# Recognizing a charged helix and its neighboring loop in a WYL domain protein

A surface that mixes positive charges, negative charges and exposed hydrocarbon poses a hard problem, because a binder must cover the nonpolar patches without stranding the polar groups beside them. This antibody Fv faced such a site on a WYL domain-containing protein from a Chloroflexota bacterium. All structures here were computed, so every effect on binding is a prediction rather than a measurement.

Target sequence: MPTIRSKADYEYCLLEILRDARGRVSRVQVYRDFERRYYSSVGGEERTGSSHGGTGPPKWQRGLDDAARRLIINRKVYAPDEDSLEIV

Starting Fv: VH: QVQLVQSGAEVKETGESLNISCKVSGNISKYNAISWVRQMPGNGLEWMGRIDLEASYTNYRPSFQGHVTISADKSTSTAYLQWRSLKASDTAMYYCARESVSDTGGRWTPTPFKIWGQGTMVTVSS VL: EIVMTQSPLTLPVTPGAPASISCRSSQSVQTRSGKYLLDWYLQKPGQSPQLLIYLVSNRFSGVPDRFSGSGSGTDFTLKISRVEAEDVGVYYCMQNLRTDDFGQGTRLEIK

The predicted pose of the binder on its target:
């Protein structure tokens, strides 16, 4: 499995998670499912904190959040509320 | 606060090229899409297509694909609508409209077209 | 592509009277979670369109409460409880599930 690092990698992973879901998926469930499926492929830099100095949520969580935003604006994913996603 | 400022009115002849612009100004999210909407004289609104300013992905209504080109310049936050060869039937008002997703907080729900440009009138004579 | 059909196309109204505008989609505008992606816009004479209602029934910021939206399935309605002179213009419904499709517009006129 190739290393997860690019915008396209996160978009691919998120779409796979949402396609396999039956309904909406919460942000927490997206992170858990991504971790279950893909964490072994996440590069070391992406595992570090997203805040200055390497603290805060892991970069891969930001990668998924940003992928969600790109997919929403491009009508591939819909957000029915502030903390959940579904496939269009 | 956020504004869409369009380029000025155009008077052109059939066969000429044209590029009109829509600049996003003000405090903005980096997750923006700009749509172009046509309004022919005496007619309703027609969505033409959209560009994602962050990723530069475009989506066209099929009837417009190949007839116009939508592009963007990320560095100036400007979207463009282009014709290689204008037809008289291109005479219309052209609006841009913005859709965005917040890049702060937890909100993912996109806003609908709440912000519109002032319009660019394009008149094409034969 | 979803065809959005509005009726009536022209709606003359006495000031102070109610108005009702219908919008019908040719197919579902519903998401998997049950939301209907149906918005309403107003274009006043000489102006750009402005958002009135999103997700069927939510008034956009600054929109008076005399405007309300309702509907489900493929049938949606915009209502104005008491029409005022500043409400003159063309009203459009729009769906945005996969594509963006406007209705043909309803011209509200004061008579």
């Amino acid at each position: 499995m190739p290393t997860i690092r690019s915008k396209a990698d996160y978009e691919y992973c998120l779409l796979e998670i949402l396609r396999d879901a039956r309904g909406r998926v919460s942000r927490v469930q997206v992170y858990r499912d991504f971790e279950r499926r893909y964490y072994s492929s996440v590069g070391g830099e992406e595992r570090t904190g997203s805040s200055h100095g390497g603290t805060g949520p892991p970069k891969w969580q930001r990668g998924l959040d940003d992928a969600a935003r790109r997919l929403i604006i491009n009508r591939k994913v819909y957000a029915p509320d502030e903390d959940s996603l579904e496939i269009v | 606060q956020v504004q869409l400022v369009q380029s000025g009115a155009e008077v052109k002849e059939t066969g000429e090229s044209l590029n009109i612009s829509c600049k996003v100004s003000g405090n903005i999210s980096k997750y923006n899409a700009i749509s172009w909407v046509r309004q022919m004289p005496g007619n309703g609104l027609e969505w033409m297509g959209r560009i994602d300013l962050e990723a530069s992905y475009t989506n066209y209504r099929p009837s417009f694909q190949g007839h116009v080109t939508i592009s963007a310049d990320k560095s100036t936050s400007t979207a463009y609508l282009q014709w290689r060869s204008l037809k008289a039937s291109d005479t219309a008002m052209y609006y841009c409209a913005r859709e965005s997703v917040s890049d702060t907080g937890g909100r993912w729900t996109p806003t609908p077209f709440k912000i519109w440009g002032q319009g660019t009138m394009v008149t094409v004579s034969s | 592509e979803i065809v959005m059909t509005q009726s009536p196309l022209t709606l003359p109204v006495t000031p102070g009277a109610p108005a009702s505008i219908s919008c019908r989609s040719s197919q579902s505008v519903q998401t998997r979670s049950g939301k209907y992606l149906l918005d309403w816009y107003l274009q006043k004479p000489g102006q750009s369109p402005q958002l009135l209602i999103y997700l069927v029934s939510n008034r956009f910021s600054g929109v008076p409460d005399r405007f309300s939206g309702s509907g489900s399935g493929t049938d949606f309605t915009l209502k104005i409880s008491r029409v005022e002179a500043e409400d003159v213009g063309v009203y459009y419904c729009m769906q945005n599930l996969r594509t963006d499709d406007f209705g043909q517009g309803t011209r509200l006129e004061i008579k």

Binder residues carry H: or L: for the heavy or light chain, and target residues have no prefix. Numbering is sequential along each chain. The site centered on a helix bearing D66, R69, R70, I72 and I73, followed by a loop running from R75 to V88. Each mutant was built on the running best, initially the starting design.

## 1. CDR-H2, CDR-H3 and CDR-L1

The H:R50D/H:G106K/L:R32V/L:K35W mutant looked like a large step backward in predicted binding. The original residues had met R75, R27, E86/I87 and Y78/P80, respectively. An aspartate near R75 might seem attractive, but the mutant could not be placed reliably on the target, leaving no contacts from which to assign blame.

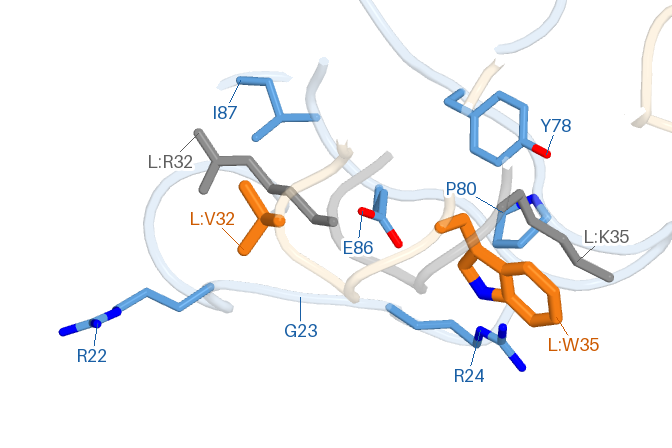
L:R32V and L:K35W near Y78, P80, E86 and I87, with old side chains gray, new ones orange and target residues blue. Throughout, dashed lines are the polar contacts of just the one model drawn; the text follows the consensus of the predictions, so the two can differ.

## 2. CDR-H1 and CDR-L1

The H:N32V/L:R32L variant's predicted affinity increased, and it became the running best. Leucine at L:32 gave up a hydrogen bond to the I87 backbone but kept the main-chain bond to E86 and nestled against G23 and I87, suggesting that this spot suited hydrocarbon. H:32 only grazed I73 before and after. Elsewhere, H:D52 paired with R70 while H:E54 lost K7. Neither substitution was tested alone.

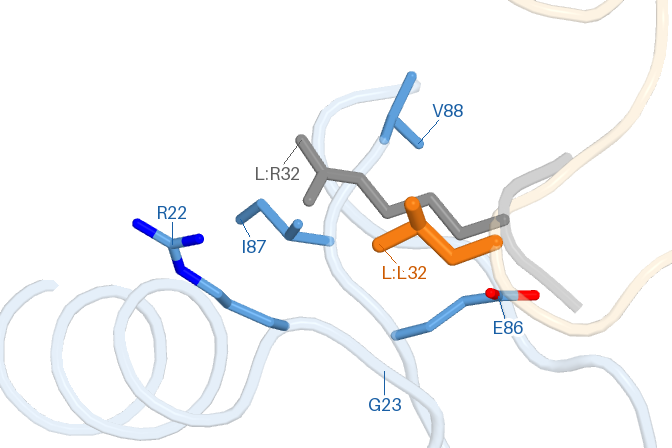
L:R32L beside G23, E86 and I87.

## 3. CDR-H2 and CDR-H3

The binder with H:A55E/H:P110L was predicted to outbind the running best, and replaced it. Alanine at H:55 had scarcely reached R70, whereas glutamate lay against it and formed a salt bridge with K7. Leucine at H:110 covered I73 as well as I72, and H:R107 and H:W108 gained hydrogen bonds. Better charge pairing and nonpolar coverage plausibly outweighed the lost H:D52–R70 bridge.

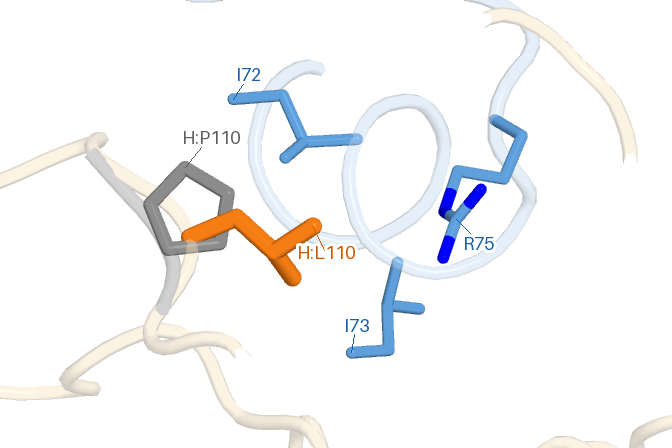
H:P110L beside I72, I73 and R75.

## 4. CDR-H1, CDR-L2 and CDR-L3

The H:A33K/L:L55Y/L:R98G/L:D100G variant was predicted to associate far less readily than the running best. Lysine at H:33 added a hydrogen bond to N74, while L:55 remained peripheral. The glycines, however, erased L:R98's hold on V88 and L:D100's salt bridge with R75, and H:E55 lost K7. These losses probably outweighed the new bond.

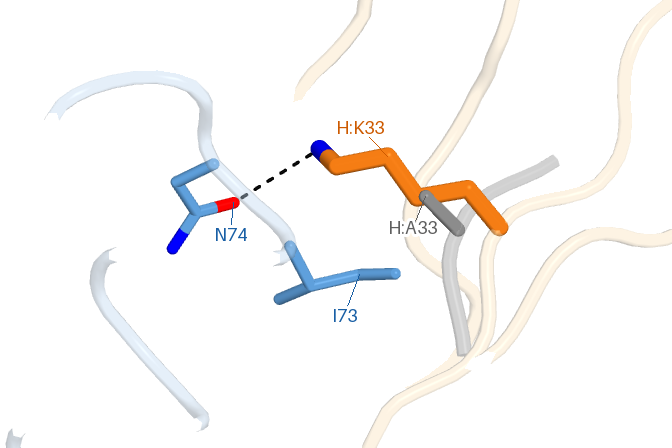
H:A33K beside I73 and N74.

## 5. CDR-H2 and CDR-H3

The H:Y57E/H:W108P mutant looked like a step backward in predicted binding. Glutamate at H:57 kept tyrosine's contact with N74, added a hydrogen bond to it and paired with K76. Tryptophan at H:108 had spanned helix and loop, touching R27, D65, A68, I72 and D83 through L85. Proline reached only R69 and I72, making it the likelier liability.

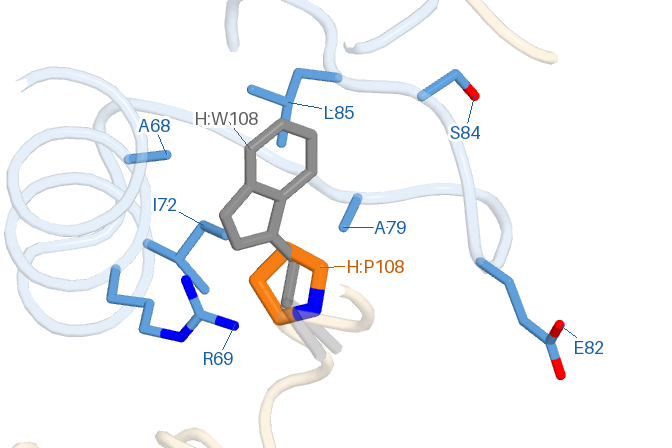
H:W108P among A68, R69, I72 and L85.

## 6. CDR-H2 and CDR-H3

The H:T58I/H:W108P variant's predicted affinity decreased. H:58 made no lasting target contact as either residue. Proline again forfeited tryptophan's broad packing and hydrogen bonds, and neighboring H:R107 and H:T109 again lost contacts. The same damage with a different partner strengthened the case against proline here.

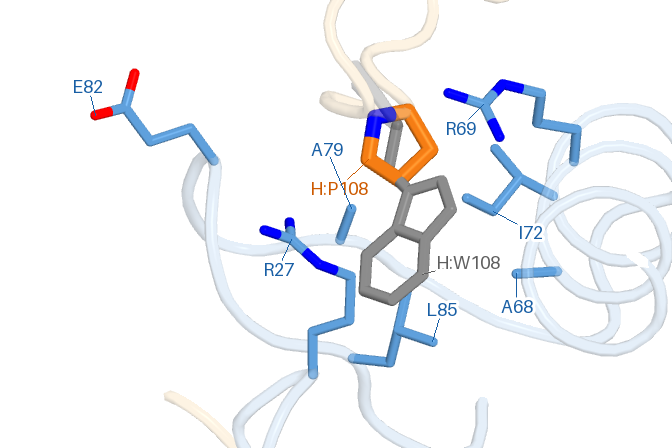
H:W108P near R27, A68, R69 and I72.

## 7. CDR-H1 and CDR-H3

The binder with H:V32Q/H:W108I was predicted to fall far short of the running best. H:32 still only skimmed I73. Isoleucine at H:108 brushed many residues but settled against none, and the hydrogen bonds to D65 and E82 vanished. Hydrophobicity alone seemed a poor replacement for the broad, flat indole ring.

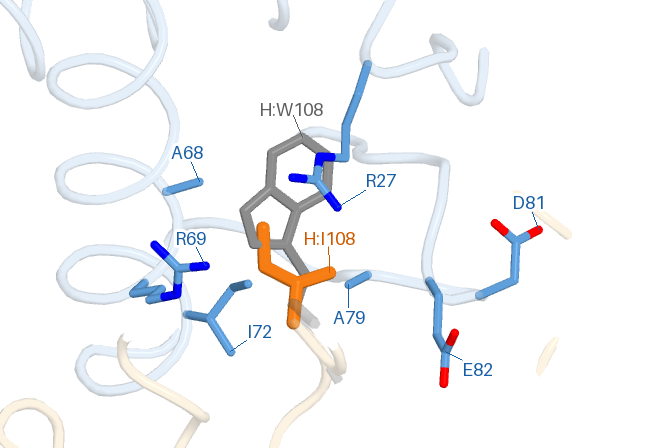
H:W108I near R27, A68, I72 and E82.

## 8. CDR-H2, CDR-H3 and CDR-L3

The H:D52S/H:S102W/H:W108A/L:R98D variant was predicted to associate far less readily than the running best. No dependable binding geometry emerged. The replaced residues had bonded to N74, R69, D65/E82 and V88, respectively. Removing the indole fitted the earlier pattern, but with so much disturbed, the cause could not be isolated.

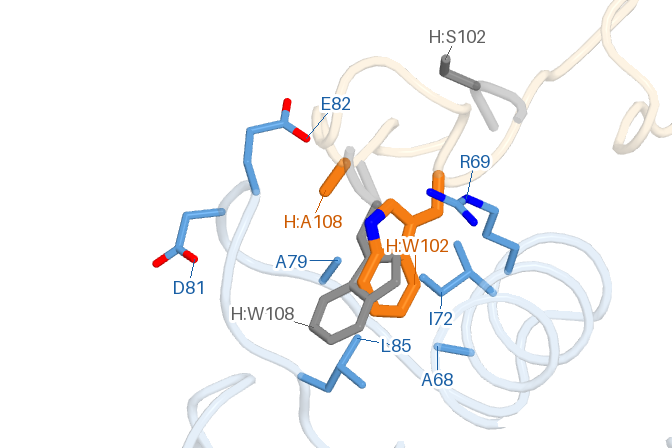
H:W108A and H:S102W, laid onto the earlier design's pose, near R69, I72 and L85.

## 9. CDR-H3 and CDR-L1

The H:V101I/L:S33T mutant looked like a step backward in predicted binding. Each substitution added just one carbon. Threonine at L:33 kept both hydrogen bonds to E86 but shifted from P80 toward R24. Isoleucine at H:101 retained R69 and I72 but lost I73, as did H:A33, while H:D52 released N74. The fit against the helix may have had little room for extra bulk.

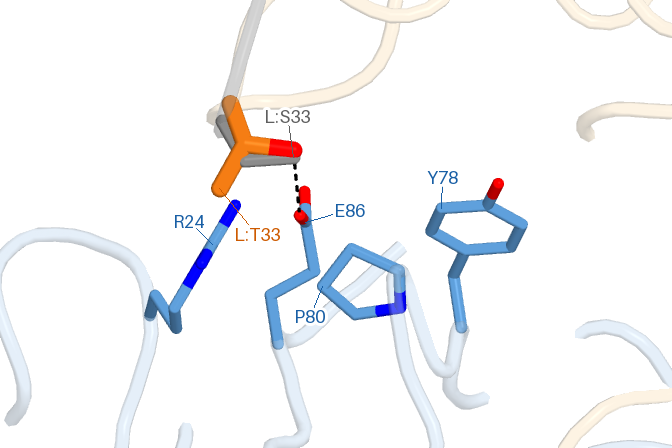
L:S33T among R24, P80 and E86.

## 10. CDR-H2 and CDR-L1

The H:R50P/L:L37F variant's predicted affinity decreased sharply. Proline relieved the like-charge pairing of H:R50 with R75 but also removed their packing. Phenylalanine at L:37 lost leucine's contact with Y78, and several CDR-H3 contacts disappeared. Proline may also have distorted its strand, so the result said little about charge alone.

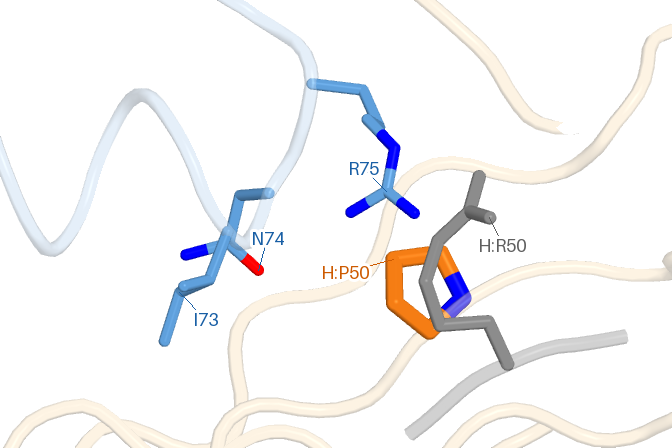
H:R50P near I73, N74 and R75.

## 11. CDR-H1 and CDR-L1

The binder with H:Y31P/L:S33T was predicted to underperform the running best by a wide margin. Tyrosine at H:31 had hydrogen-bonded to D66 and lain across D66, R69 and R70; proline touched only R69. H:D52 and H:S102 also lost hydrogen bonds. Since L:T33 still held E86, the missing tyrosine seemed the likelier cause.

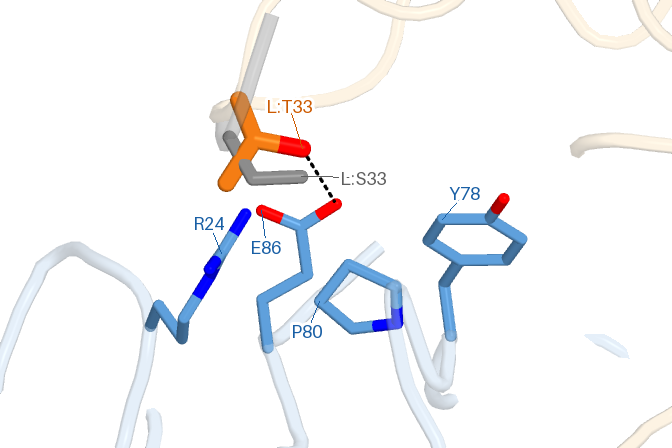
L:S33T beside R24, Y78, P80 and E86.

## 12. CDR-H1 and CDR-H3

The H:Y31V/H:G106A variant was predicted to associate far less readily than the running best. Valine at H:31 touched R69 and I73 but had no hydroxyl to offer D66. Alanine at H:106 traded glycine's backbone bond to R27 for contact with E82. H:D52 and H:S102 lost their bonds again, suggesting that the tyrosine helped seat neighboring loops.

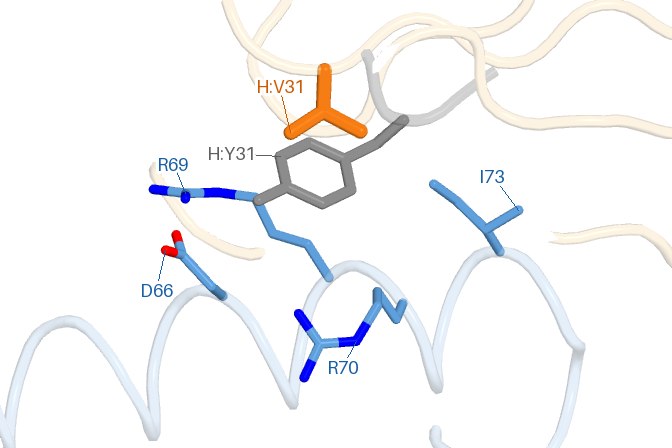
H:Y31V facing D66, R69, R70 and I73.

## 13. CDR-H1, CDR-H2 and CDR-H3

The H:A33P/H:R50I/H:S100T/H:S102Q mutant looked like a step backward in predicted binding. Isoleucine at H:50 met I73 instead of R75, while H:33 and H:100 made little or no contact. H:102 lost its backbone bond to R69. H:Y31 came away from D66, which now lay near the like-charged H:E55. The binder appeared to have shifted into a poorer fit.

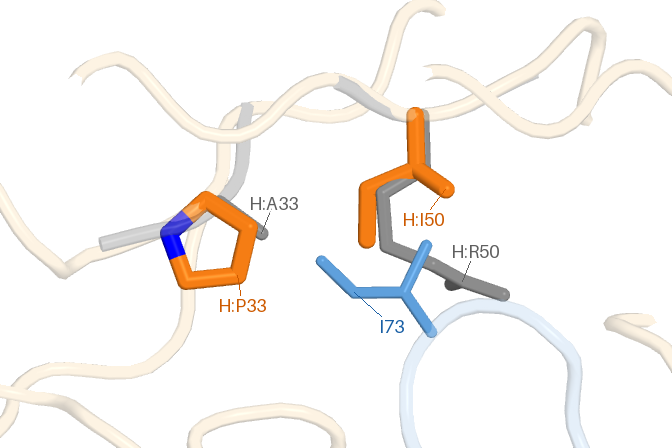
H:R50I and H:A33P near I73, with the old binder laid onto the new pose.

## 14. CDR-H2, CDR-H3 and CDR-L1

The H:Y57E/H:E99Q/H:F113I/L:K35N variant's predicted affinity increased, making it the running best. H:E57 again bonded to N74 and K76, this time with H:W108 intact. Glutamine at H:99 replaced a salt bridge to R75 with a hydrogen bond, and asparagine at L:35 added a hydrogen bond to its packing against Y78. H:113 stayed outside the interface. The new polar contacts plausibly helped, though none was isolated.

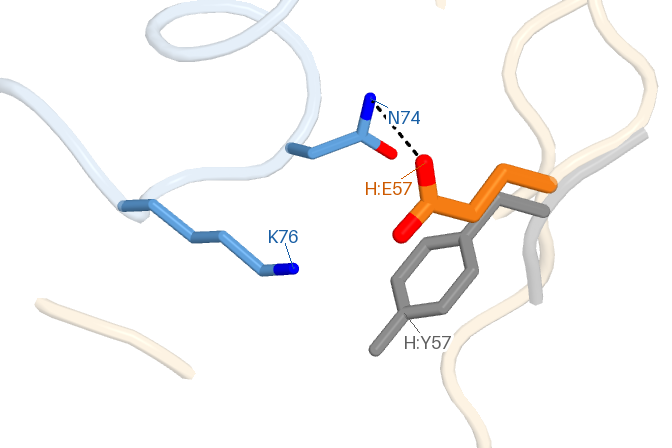
H:Y57E beside N74 and K76.

## 15. CDR-H1, CDR-H3 and CDR-L3

The binder with H:Y31L/H:G106K/H:R107F/L:N96H was predicted to fall far short of the running best. Leucine at H:31 kept only R69, lysine at H:106 lost the backbone bond to R27, and phenylalanine at H:107 lost the one to R69. L:96 preserved its bond to R75. Loss of the tyrosine was again a likely contributor.

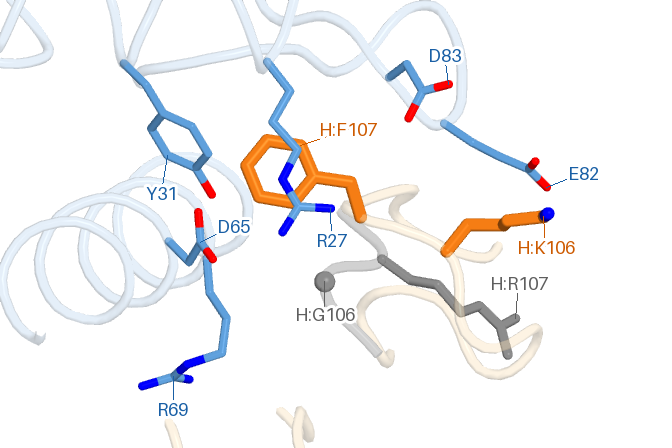
H:R107F and H:G106K among R27, D65, R69 and E82.

## 16. CDR-H3 and CDR-L1

The H:G106R/L:S33T variant was predicted to associate about as readily as the running best, and was not carried forward. Arginine at H:106 kept the backbone bond to R27 and reached Q61, perhaps offsetting repulsion from R27. Threonine at L:33 held both E86 and P80. Glycine and serine therefore seemed replaceable at these positions.

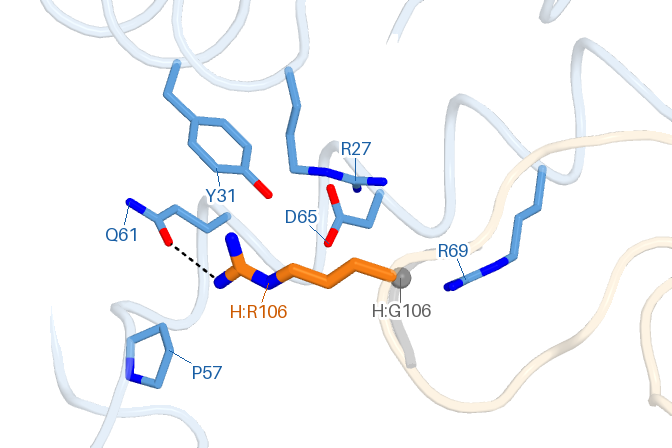
H:G106R near R27 and Q61.

## What the target wanted

The best design was mutant 14, which combined H:N32V/H:A55E/H:Y57E/H:E99Q/H:P110L/H:F113I with L:R32L/L:K35N. It was predicted to bind far better than the start, with a confidently modeled interface.

Final Fv: VH: QVQLVQSGAEVKETGESLNISCKVSGNISKYVAISWVRQMPGNGLEWMGRIDLEESETNYRPSFQGHVTISADKSTSTAYLQWRSLKASDTAMYYCARQSVSDTGGRWTLTPIKIWGQGTMVTVSS VL: EIVMTQSPLTLPVTPGAPASISCRSSQSVQTLSGNYLLDWYLQKPGQSPQLLIYLVSNRFSGVPDRFSGSGSGTDFTLKISRVEAEDVGVYYCMQNLRTDDFGQGTRLEIK

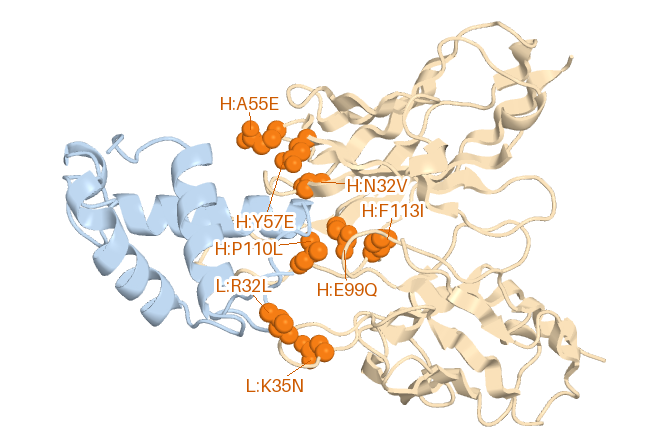
The final complex, with the target pale blue, the binder pale orange and side chains that differ from the start as orange spheres.

The predictions favored two aromatic anchors: tryptophan at H:108, between helix and loop, and tyrosine at H:31, across the helix and bonded to D66. Every mutant lacking either fared worse, although each carried other substitutions too.

Around these anchors, the favored designs placed aliphatic side chains against isoleucines, with H:V101 and H:L110 at I72 and L:L32 at I87. Carboxylates at H:55, H:57 and L:100 answered K7, K76 and R75. Polar residues at H:52, H:99, L:33 and L:35 supplied hydrogen bonds to N74, R75, E86 and Y78.

The predictions argued against shrinking the anchors, putting proline at H:31, H:33, H:50 or H:108, and stripping the CDR-L3 side chains that held R75 and V88. They also favored preserving CDR-H3's backbone bonds to R27 and R69, and gave no support for replacing H:R50 merely because it lay beside a like charge.